Researcher: The target is a DUF4142 domain-containing protein from Cupriavidus.

Target sequence: MPFDARQPARTGRHARTALAAMLLCLTTTGLYAAPPAGDVDFMNKAAQAGQMEIDASKLAESKAASGTVKRFASQMLQDHRAAAEDLKRLATAKEVQLPTTPSPDDQKKLEAMGALQGASFDKQYASEVGVKAHNDAVALFRKAASDARDNDVRAFAKKTLPTLEHHLESAKKMASEVSR

Starting minibinder: MIEQTDEHREYLRELLEENGFPGPSDEEAEIAFQFMVKYISLEDFANQDLMDFLARVFILNYRDQNQ

Computed backbone of the complex, before any changes:
């Protein structure tokens, strides 16, 4: 007489075991390591700084008087948009969300720069967006090129750094020309 | 009120000089402060990088308009 109540218990145990195995598989496949927090911090700062360069260089198209400033701004738009696309691909691959605007402080700086035009715009753009911002960017990218823990983050910093160094060199020449 | 205004002008003068901007006149510091308050909150007064940037913007604009 096969009326043993133990048969239903076997079915229940197999269902619990299968569910636990499925949950463990989901948790292990969902635990890909994000880049370390220092690498994510670099990526966020790089995104915000690059957007500041793009937005400030857009202002230069209508506000600048110097041909040198306009040519520099055109190069900044080209190169920083290219770097932003590289960074976006990296961030997507690493499941990192990036800011899409300049920092709150840089937004205030951009608004104030909107009040300038001509020689006044040229001087502020060259000194702050050209030289100072690129000094800061070179330092940031040198550190990441040396210290970033994620190989792809470090490679992005190494790839981009020479462009920023050339920008800084060009920015110093531009700043010298417009400060006269 | 006058004393508070003088303190803000001296703060801006010292900040700008420490960062290599040629010493602004009292008039230039006053003009810069009057325009800067449109862009800053109370918390921003401790943010020397932002304060230096904004002061330079408005002093440069003032100097250019008076040339």
């Amino acid at each position: 007489m096969p009326f043993d109540a133990r048969q239903p218990a076997r079915t229940g145990r197999h269902a619990r075991t299968a569910l636990a195995a499925m949950l463990l598989c989901l948790t292990t496949t969902g635990l890909y390591a994000a880049p370390p927090a220092g690498d994510v911090d670099f990526m966020n700062k790089a995104a915000q700084a690059g957007q500041m360069e793009i937005d400030a260089s857009k202002l230069a198209e209508s506000k600048a008087a110097s041909g040198t400033v306009k040519r520099f701004a055109s190069q900044m738009l080209q190169d920083h948009r290219a770097a932003a696309e590289d960074l976006k691909r990296l961030a997507t691959a690493k499941e990192v969300q990036l800011p899409t605007t300049p920092s709150p402080d840089d937004q205030k700086k951009l608004e104030a720069m909107g009040a300038l035009q001509g020689a006044s715009f040229d001087k502020q753009y060259a000194s702050e967006v050209g030289v100072k911002a690129h000094n800061d960017a070179v330092a940031l990218f040198r550190k990441a090129a040396s210290d970033a823990r994620d190989n792809d983050v470090r490679a992005f910093a190494k790839k981009t750094l020479p462009t920023l160094e050339h920008h800084l060199e060009s920015a110093k020449k531009m700043a010298s020309e417009v400060s006269r | 009120m006058i004393e508070q205004t003088d303190e803000h002008r001296e703060y801006l003068r010292e900040l700008l000089e420490e960062n290599g901007f040629p010493g602004p006149s009292d008039e230039e510091a006053e003009i810069a402060f009057q325009f800067m308050v449109k862009y800053i909150s109370l918390e921003d007064f401790a943010n020397q990088d932002l304060m230096d940037f904004l002061a330079r913007v408005f002093i440069l604009n003032y100097r250019d308009q008076n040339q």

Modeller: All structures and outcomes here are computed predictions, not experimental measurements.

Researcher: The first trial is D44Q+R56K. In the starting binder, D44 forms a salt bridge with target K108 while lying near the like-charged target D105, and R56 pairs with target E128. What happens?

Modeller: Predicted affinity is lower, so the starting design remains the parent. Q44 hydrogen-bonds to target D105, and K56 only grazes target Q124. Binder Y39 and L50 also adjust their contacts. Both salt bridges are gone, which may explain the drop, but the mutations cannot be judged separately.

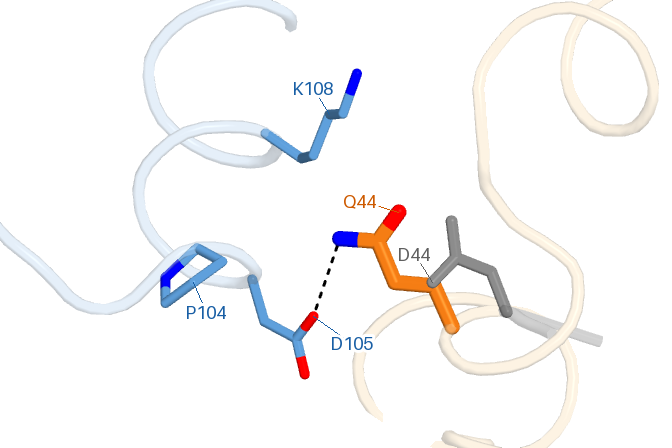
D44Q near target P104, D105 and K108, with the old side chain in gray, the new one in orange and target residues in blue. The close-ups each come from a single predicted structure, whose polar contacts are dashed; some don't hold up in repeat predictions, and the text doesn't count them.

Researcher: What about S25T? Binder S25 lies in a loop and has no lasting contact with the target.

Modeller: This variant is more likely to bind, by the model, and becomes the parent. T25 does not reach the target either, although binder F58 now rests against target A112. The effect is presumably indirect, since the contacts do not really explain it.

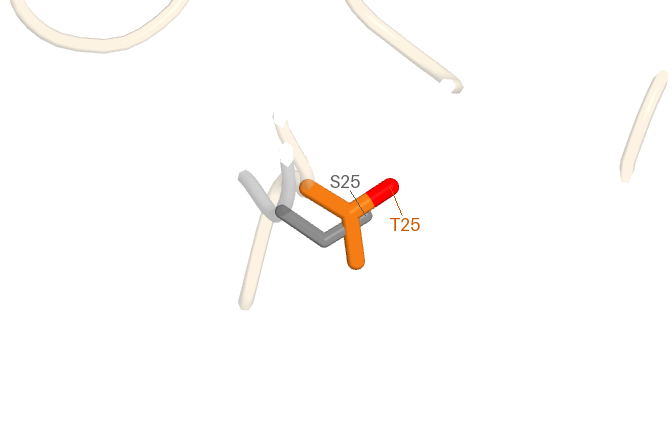
S25T, with no target residue close enough to be drawn.

Researcher: And N47A? This asparagine, in the loop between binder helices 3 and 4, hydrogen-bonds to target D105.

Modeller: It is expected to be a much weaker binder, so N47 stays. The model cannot place the variant on the target with confidence. Alanine has no side-chain donor for the aspartate, which suggests that the hydrogen bond matters, though the asparagine may also shape the loop.

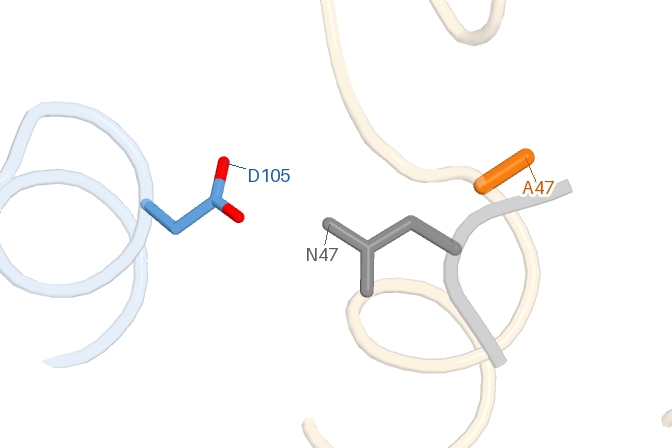
N47A beside target D105, with the variant laid onto the parent's pose.

Researcher: Take D44H alone, which replaces the helix 3 aspartate paired with target K108 and close to target D105.

Modeller: Predicted affinity falls far below the parent's, and the mutation is dropped. H44 hydrogen-bonds to target K108, and binder F58 loses contact with target A112. A mostly neutral histidine is probably a poor substitute for a carboxylate opposite lysine, even though it removes the like charge near D105.

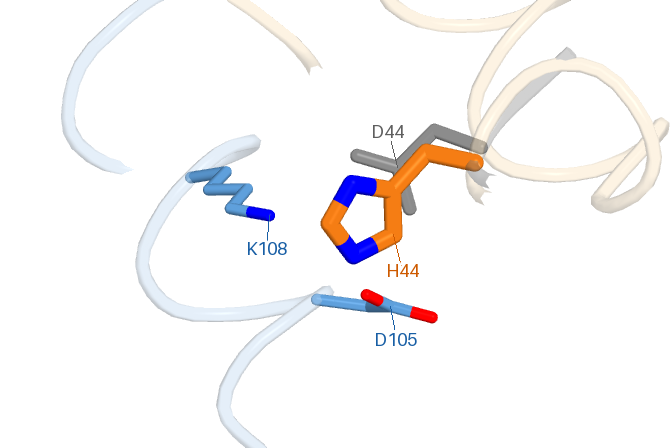
D44H with target D105 and K108.

Researcher: How does L54F fare? The leucine, on binder helix 4, only brushes target K108, K109 and A112.

Modeller: By the model, it is far less likely to bind, and the parent keeps L54. F54 does press against target K108 and A112. However, binder L50 shifts from target K108 to D105, and the backbone hydrogen bond between binder F53 and target Q124 disappears. The ring seems to gain its contacts by disturbing its neighbours.

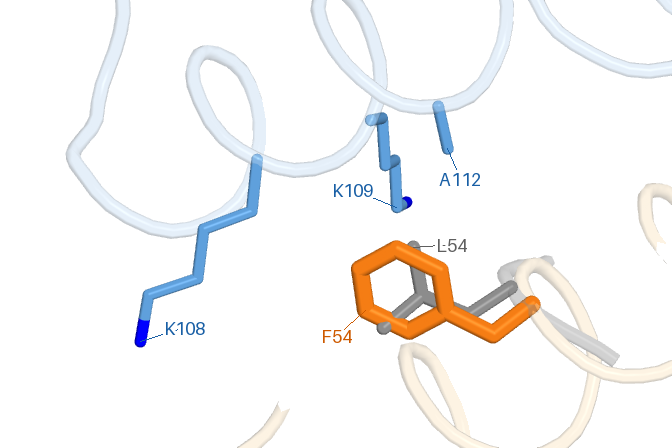
L54F with target K108, K109 and A112.

Researcher: Now A46G+L60Q. A46, on binder helix 3, has no steady partner on the target, while L60 on helix 4 lightly touches target L116, S120 and Q124.

Modeller: The pair is expected to make a weaker binder, and neither mutation is kept. G46 remains out of contact, and Q60 just skims target S120, K123 and Q124. Binder F53 again loses its backbone hydrogen bond. Glycine may loosen the helix, or glutamine may suit target L116 less well than leucine does.

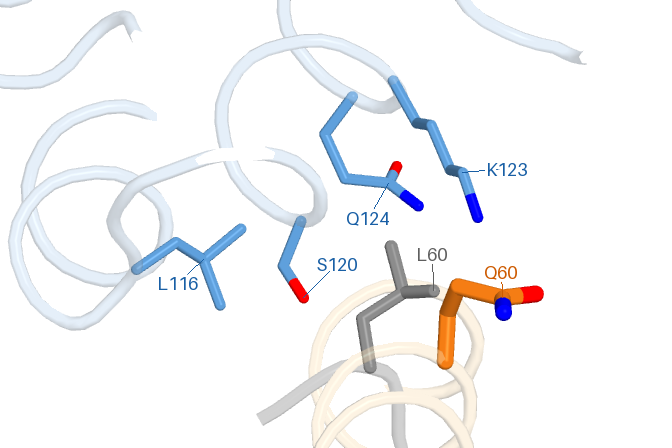
L60Q with target L116, S120, K123 and Q124.

Researcher: What does D44S+F58H do? Binder D44 has its salt bridge to target K108, and F58 lies against target A112.

Modeller: Predicted affinity is much lower, and the parent stands. No reliable bound structure emerges, so there are no new contacts to read. Losing the charge at binder position 44 fits the earlier results there, but making position 58 more polar could contribute too.

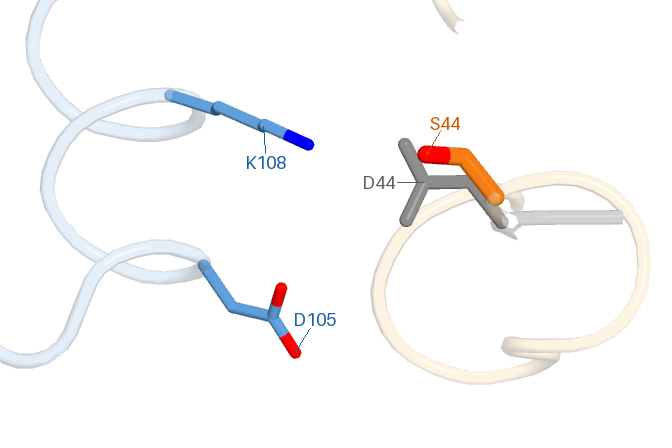
D44S near target D105 and K108, with the variant laid onto the parent's pose.

Researcher: Consider L54N+F58R. Binder L54 sits at the edge of contact with target K108, K109 and A112, and F58 meets that same alanine.

Modeller: This design is far less likely to bind, by the model, and is set aside. Its placement on the target is uncertain. Hydrophobic side chains a helical turn apart become polar and charged, which might disrupt the interface or the binder's own packing.

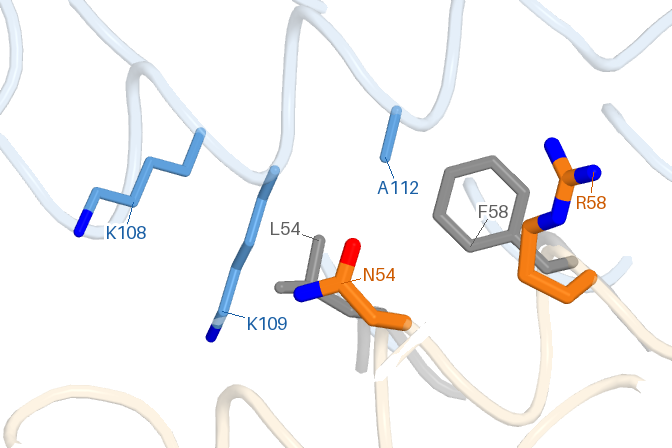
L54N+F58R with target K108, K109 and A112.

Researcher: And F53G+L54M? Binder F53 packs against target K109, M113 and E128, with a backbone hydrogen bond to target Q124. L54 has only its glancing contacts.

Modeller: A much weaker binder is expected, so both original residues stay. The prediction settles on no convincing complex. Glycine removes a central aromatic ring and tends to destabilize helices, making it a plausible cause, although the methionine's share is unknown.

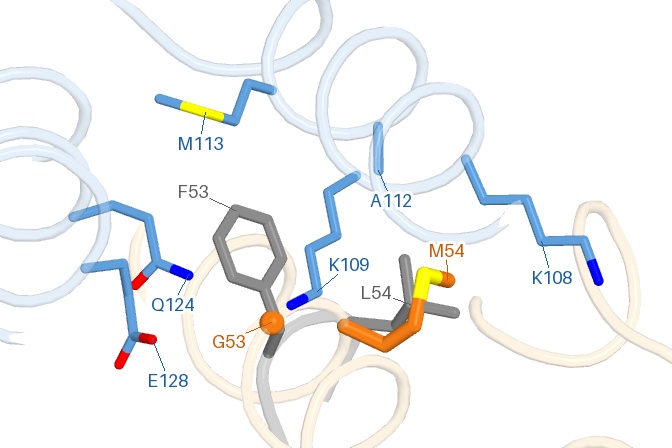
F53G+L54M with target K108, K109, A112, M113, Q124 and E128, the variant laid onto the parent's pose.

Researcher: Next is L54I+V57Y. Binder L54 lightly meets target K108, K109 and A112, while V57 nestles against target A112, L116 and Q124.

Modeller: Predicted affinity drops sharply, and the parent is unchanged. The binder's position is again unreliable. Tyrosine may be too large for the space valine fills, and isoleucine's branch near the backbone may fit poorly at position 54. This trial cannot distinguish the two.

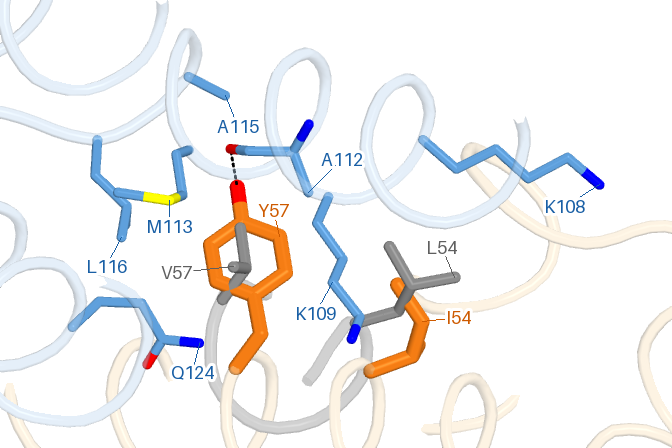
L54I+V57Y with target K108, K109, A112, M113, A115, L116 and Q124.

Researcher: What about F53T alone, replacing the binder ring that lies across target K109, M113 and E128?

Modeller: The model makes it much less likely to bind, so F53 is retained. It finds no dependable docking arrangement. Here the loss belongs to position 53 alone. A small, polar threonine probably cannot cover the target's methionine and the hydrocarbon portions of the lysine and glutamate as phenylalanine does.

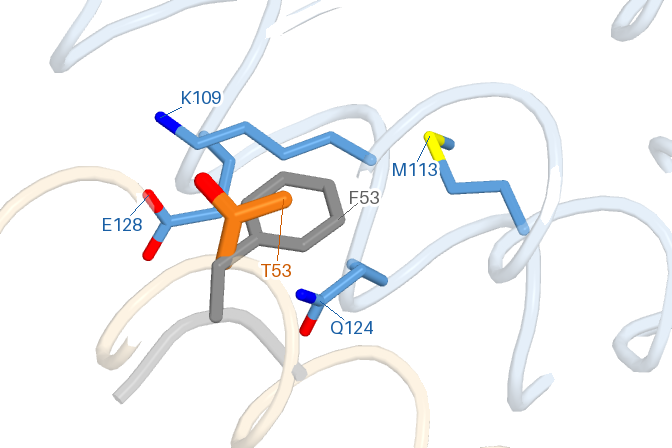
F53T with target K109, M113, Q124 and E128, the variant laid onto the parent's pose.

Researcher: How about A29V+D52R? A29, on binder helix 2, makes no regular contact with the target. D52, on helix 4, sits close to target E128, another negative charge.

Modeller: Predicted affinity is higher, and both mutations join S25T in the parent. Neither V29 nor R52 holds a steady target contact. Binder L60 now packs against target L116 and S120, while binder F58 leaves target A112. Relief of the repulsion with E128 is a reasonable explanation, but V29 could also help within the binder.

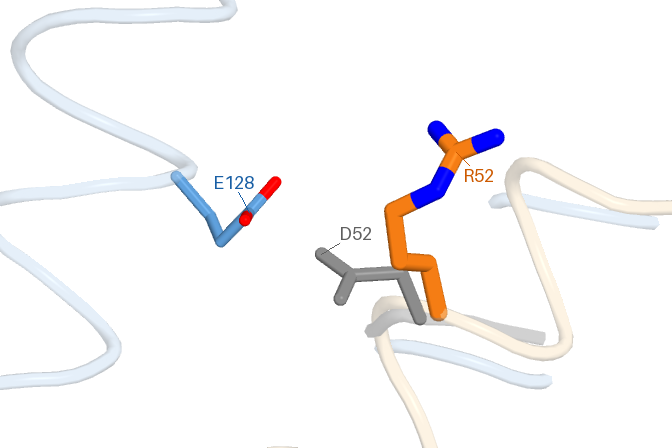
D52R near target E128.

Researcher: Then F53W+L60D? In this parent, binder F53 contacts target K109, M113, Q124 and E128, and L60 rests on target L116 and S120.

Modeller: That combination is expected to be a far weaker binder and is not carried forward. W53 keeps most of the ring's partners but trades target Q124 for A112. D60 forms a salt bridge with target K123 and a hydrogen bond to target Q124, giving up the leucine's packing. Those polar contacts may not repay the lost hydrophobic cover, or tryptophan may be too bulky.

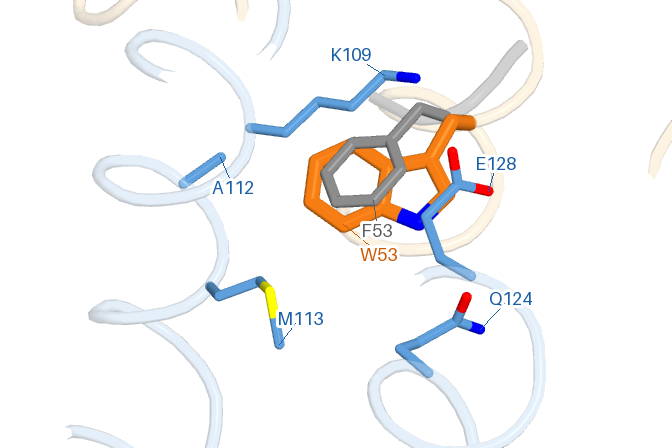
F53W with target K109, A112, M113, Q124 and E128.

Researcher: What comes of Y39E+L60M? Y39, on binder helix 2, leans on target E111 and A112, and L60 covers target L116 and S120.

Modeller: It is far less likely to bind, by the model, and the parent holds. No trustworthy complex is predicted. Glutamate would remove the aromatic ring and bring a negative charge near target E111, which looks the likelier problem, though methionine is not tested alone.

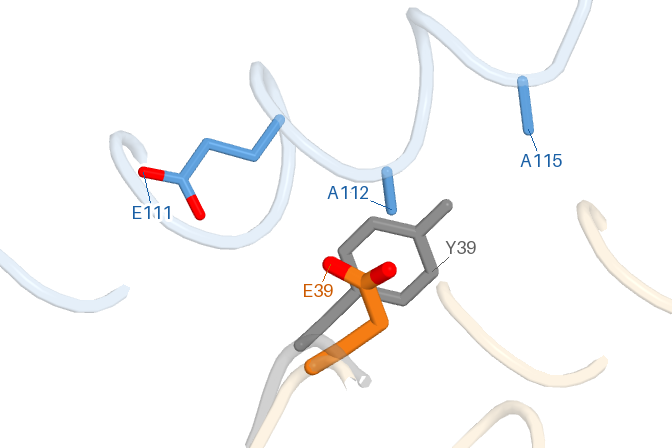
Y39E with target E111, A112 and A115, the variant laid onto the parent's pose.

Researcher: And S41T+R56Q? Binder S41 is a loop residue without a consistent target contact, and R56 forms the salt bridge with target E128.

Modeller: This is expected to be a stronger binder, and both mutations are kept. T41 still has no steady partner, while Q56 hydrogen-bonds to target Q124. Binder R52 takes over the salt bridge with target E128, despite also approaching the positive target K109 and K132. Glutamine may free the glutamate for R52 while making its own polar contact, but a contribution from T41 cannot be excluded.

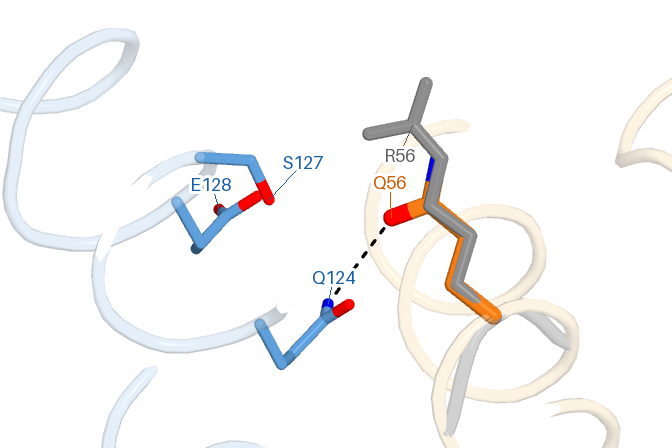
R56Q with target Q124, S127 and E128.

Researcher: Which design is best overall?

Modeller: The one carrying S25T+A29V+S41T+D52R+R56Q. Its predicted affinity is much higher than the starting design's, and its interface is modelled with confidence.

Its sequence is: MIEQTDEHREYLRELLEENGFPGPTDEEVEIAFQFMVKYITLEDFANQDLMRFLAQVFILNYRDQNQ

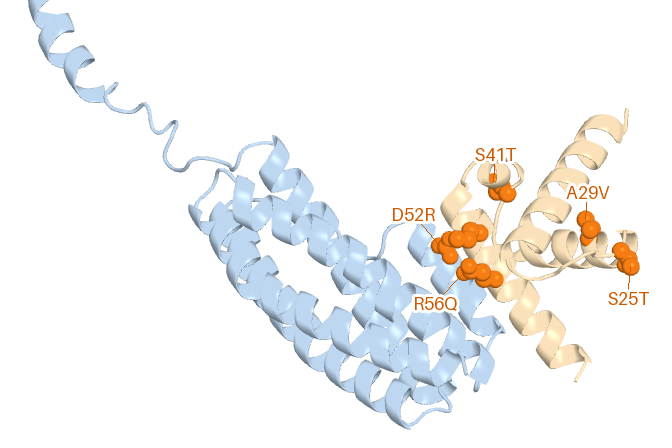
The whole final complex, with the target in pale blue, the binder in pale orange and the side chains that differ from the start as orange spheres.

Researcher: So what does this target want from a binder?

Modeller: The predictions favor a hydrophobic centre, carried mainly by binder helix 4, against the largely helical patch around target A112, M113 and L116. Phenylalanine at binder position 53 has direct support, since threonine alone greatly lowers predicted affinity. Around it, the best design uses binder L50 against target K108 and K109, V57 against A112 and L116, and L60 against L116 and S120. Binder F35 and Y39 add aromatic cover over target A115 and over E111 and A112, respectively.

Around that centre, the predictions favor matched polar partners. Binder D44 supplies a negative charge for target K108, and N47 a hydrogen-bond donor for target D105. Binder R52 pairs with target E128, and Q56 with target Q124, so the partner for E128 need not sit at position 56. Binder D49 bridges to target K109 and K132, and binder D64 hydrogen-bonds to target S120, though neither is varied here. The mutations kept at binder positions 25, 29 and 41 make no steady contacts, and their role is unexplained.

The model argues against neutralizing binder D44, removing the amide of N47, shrinking F53 or putting an aromatic ring at position 54. Less certain, because they come only from paired mutations, are the warnings against a bulky residue at binder position 57, polar residues at 58 or 60, and acids at 39 or 52, where they face target glutamates.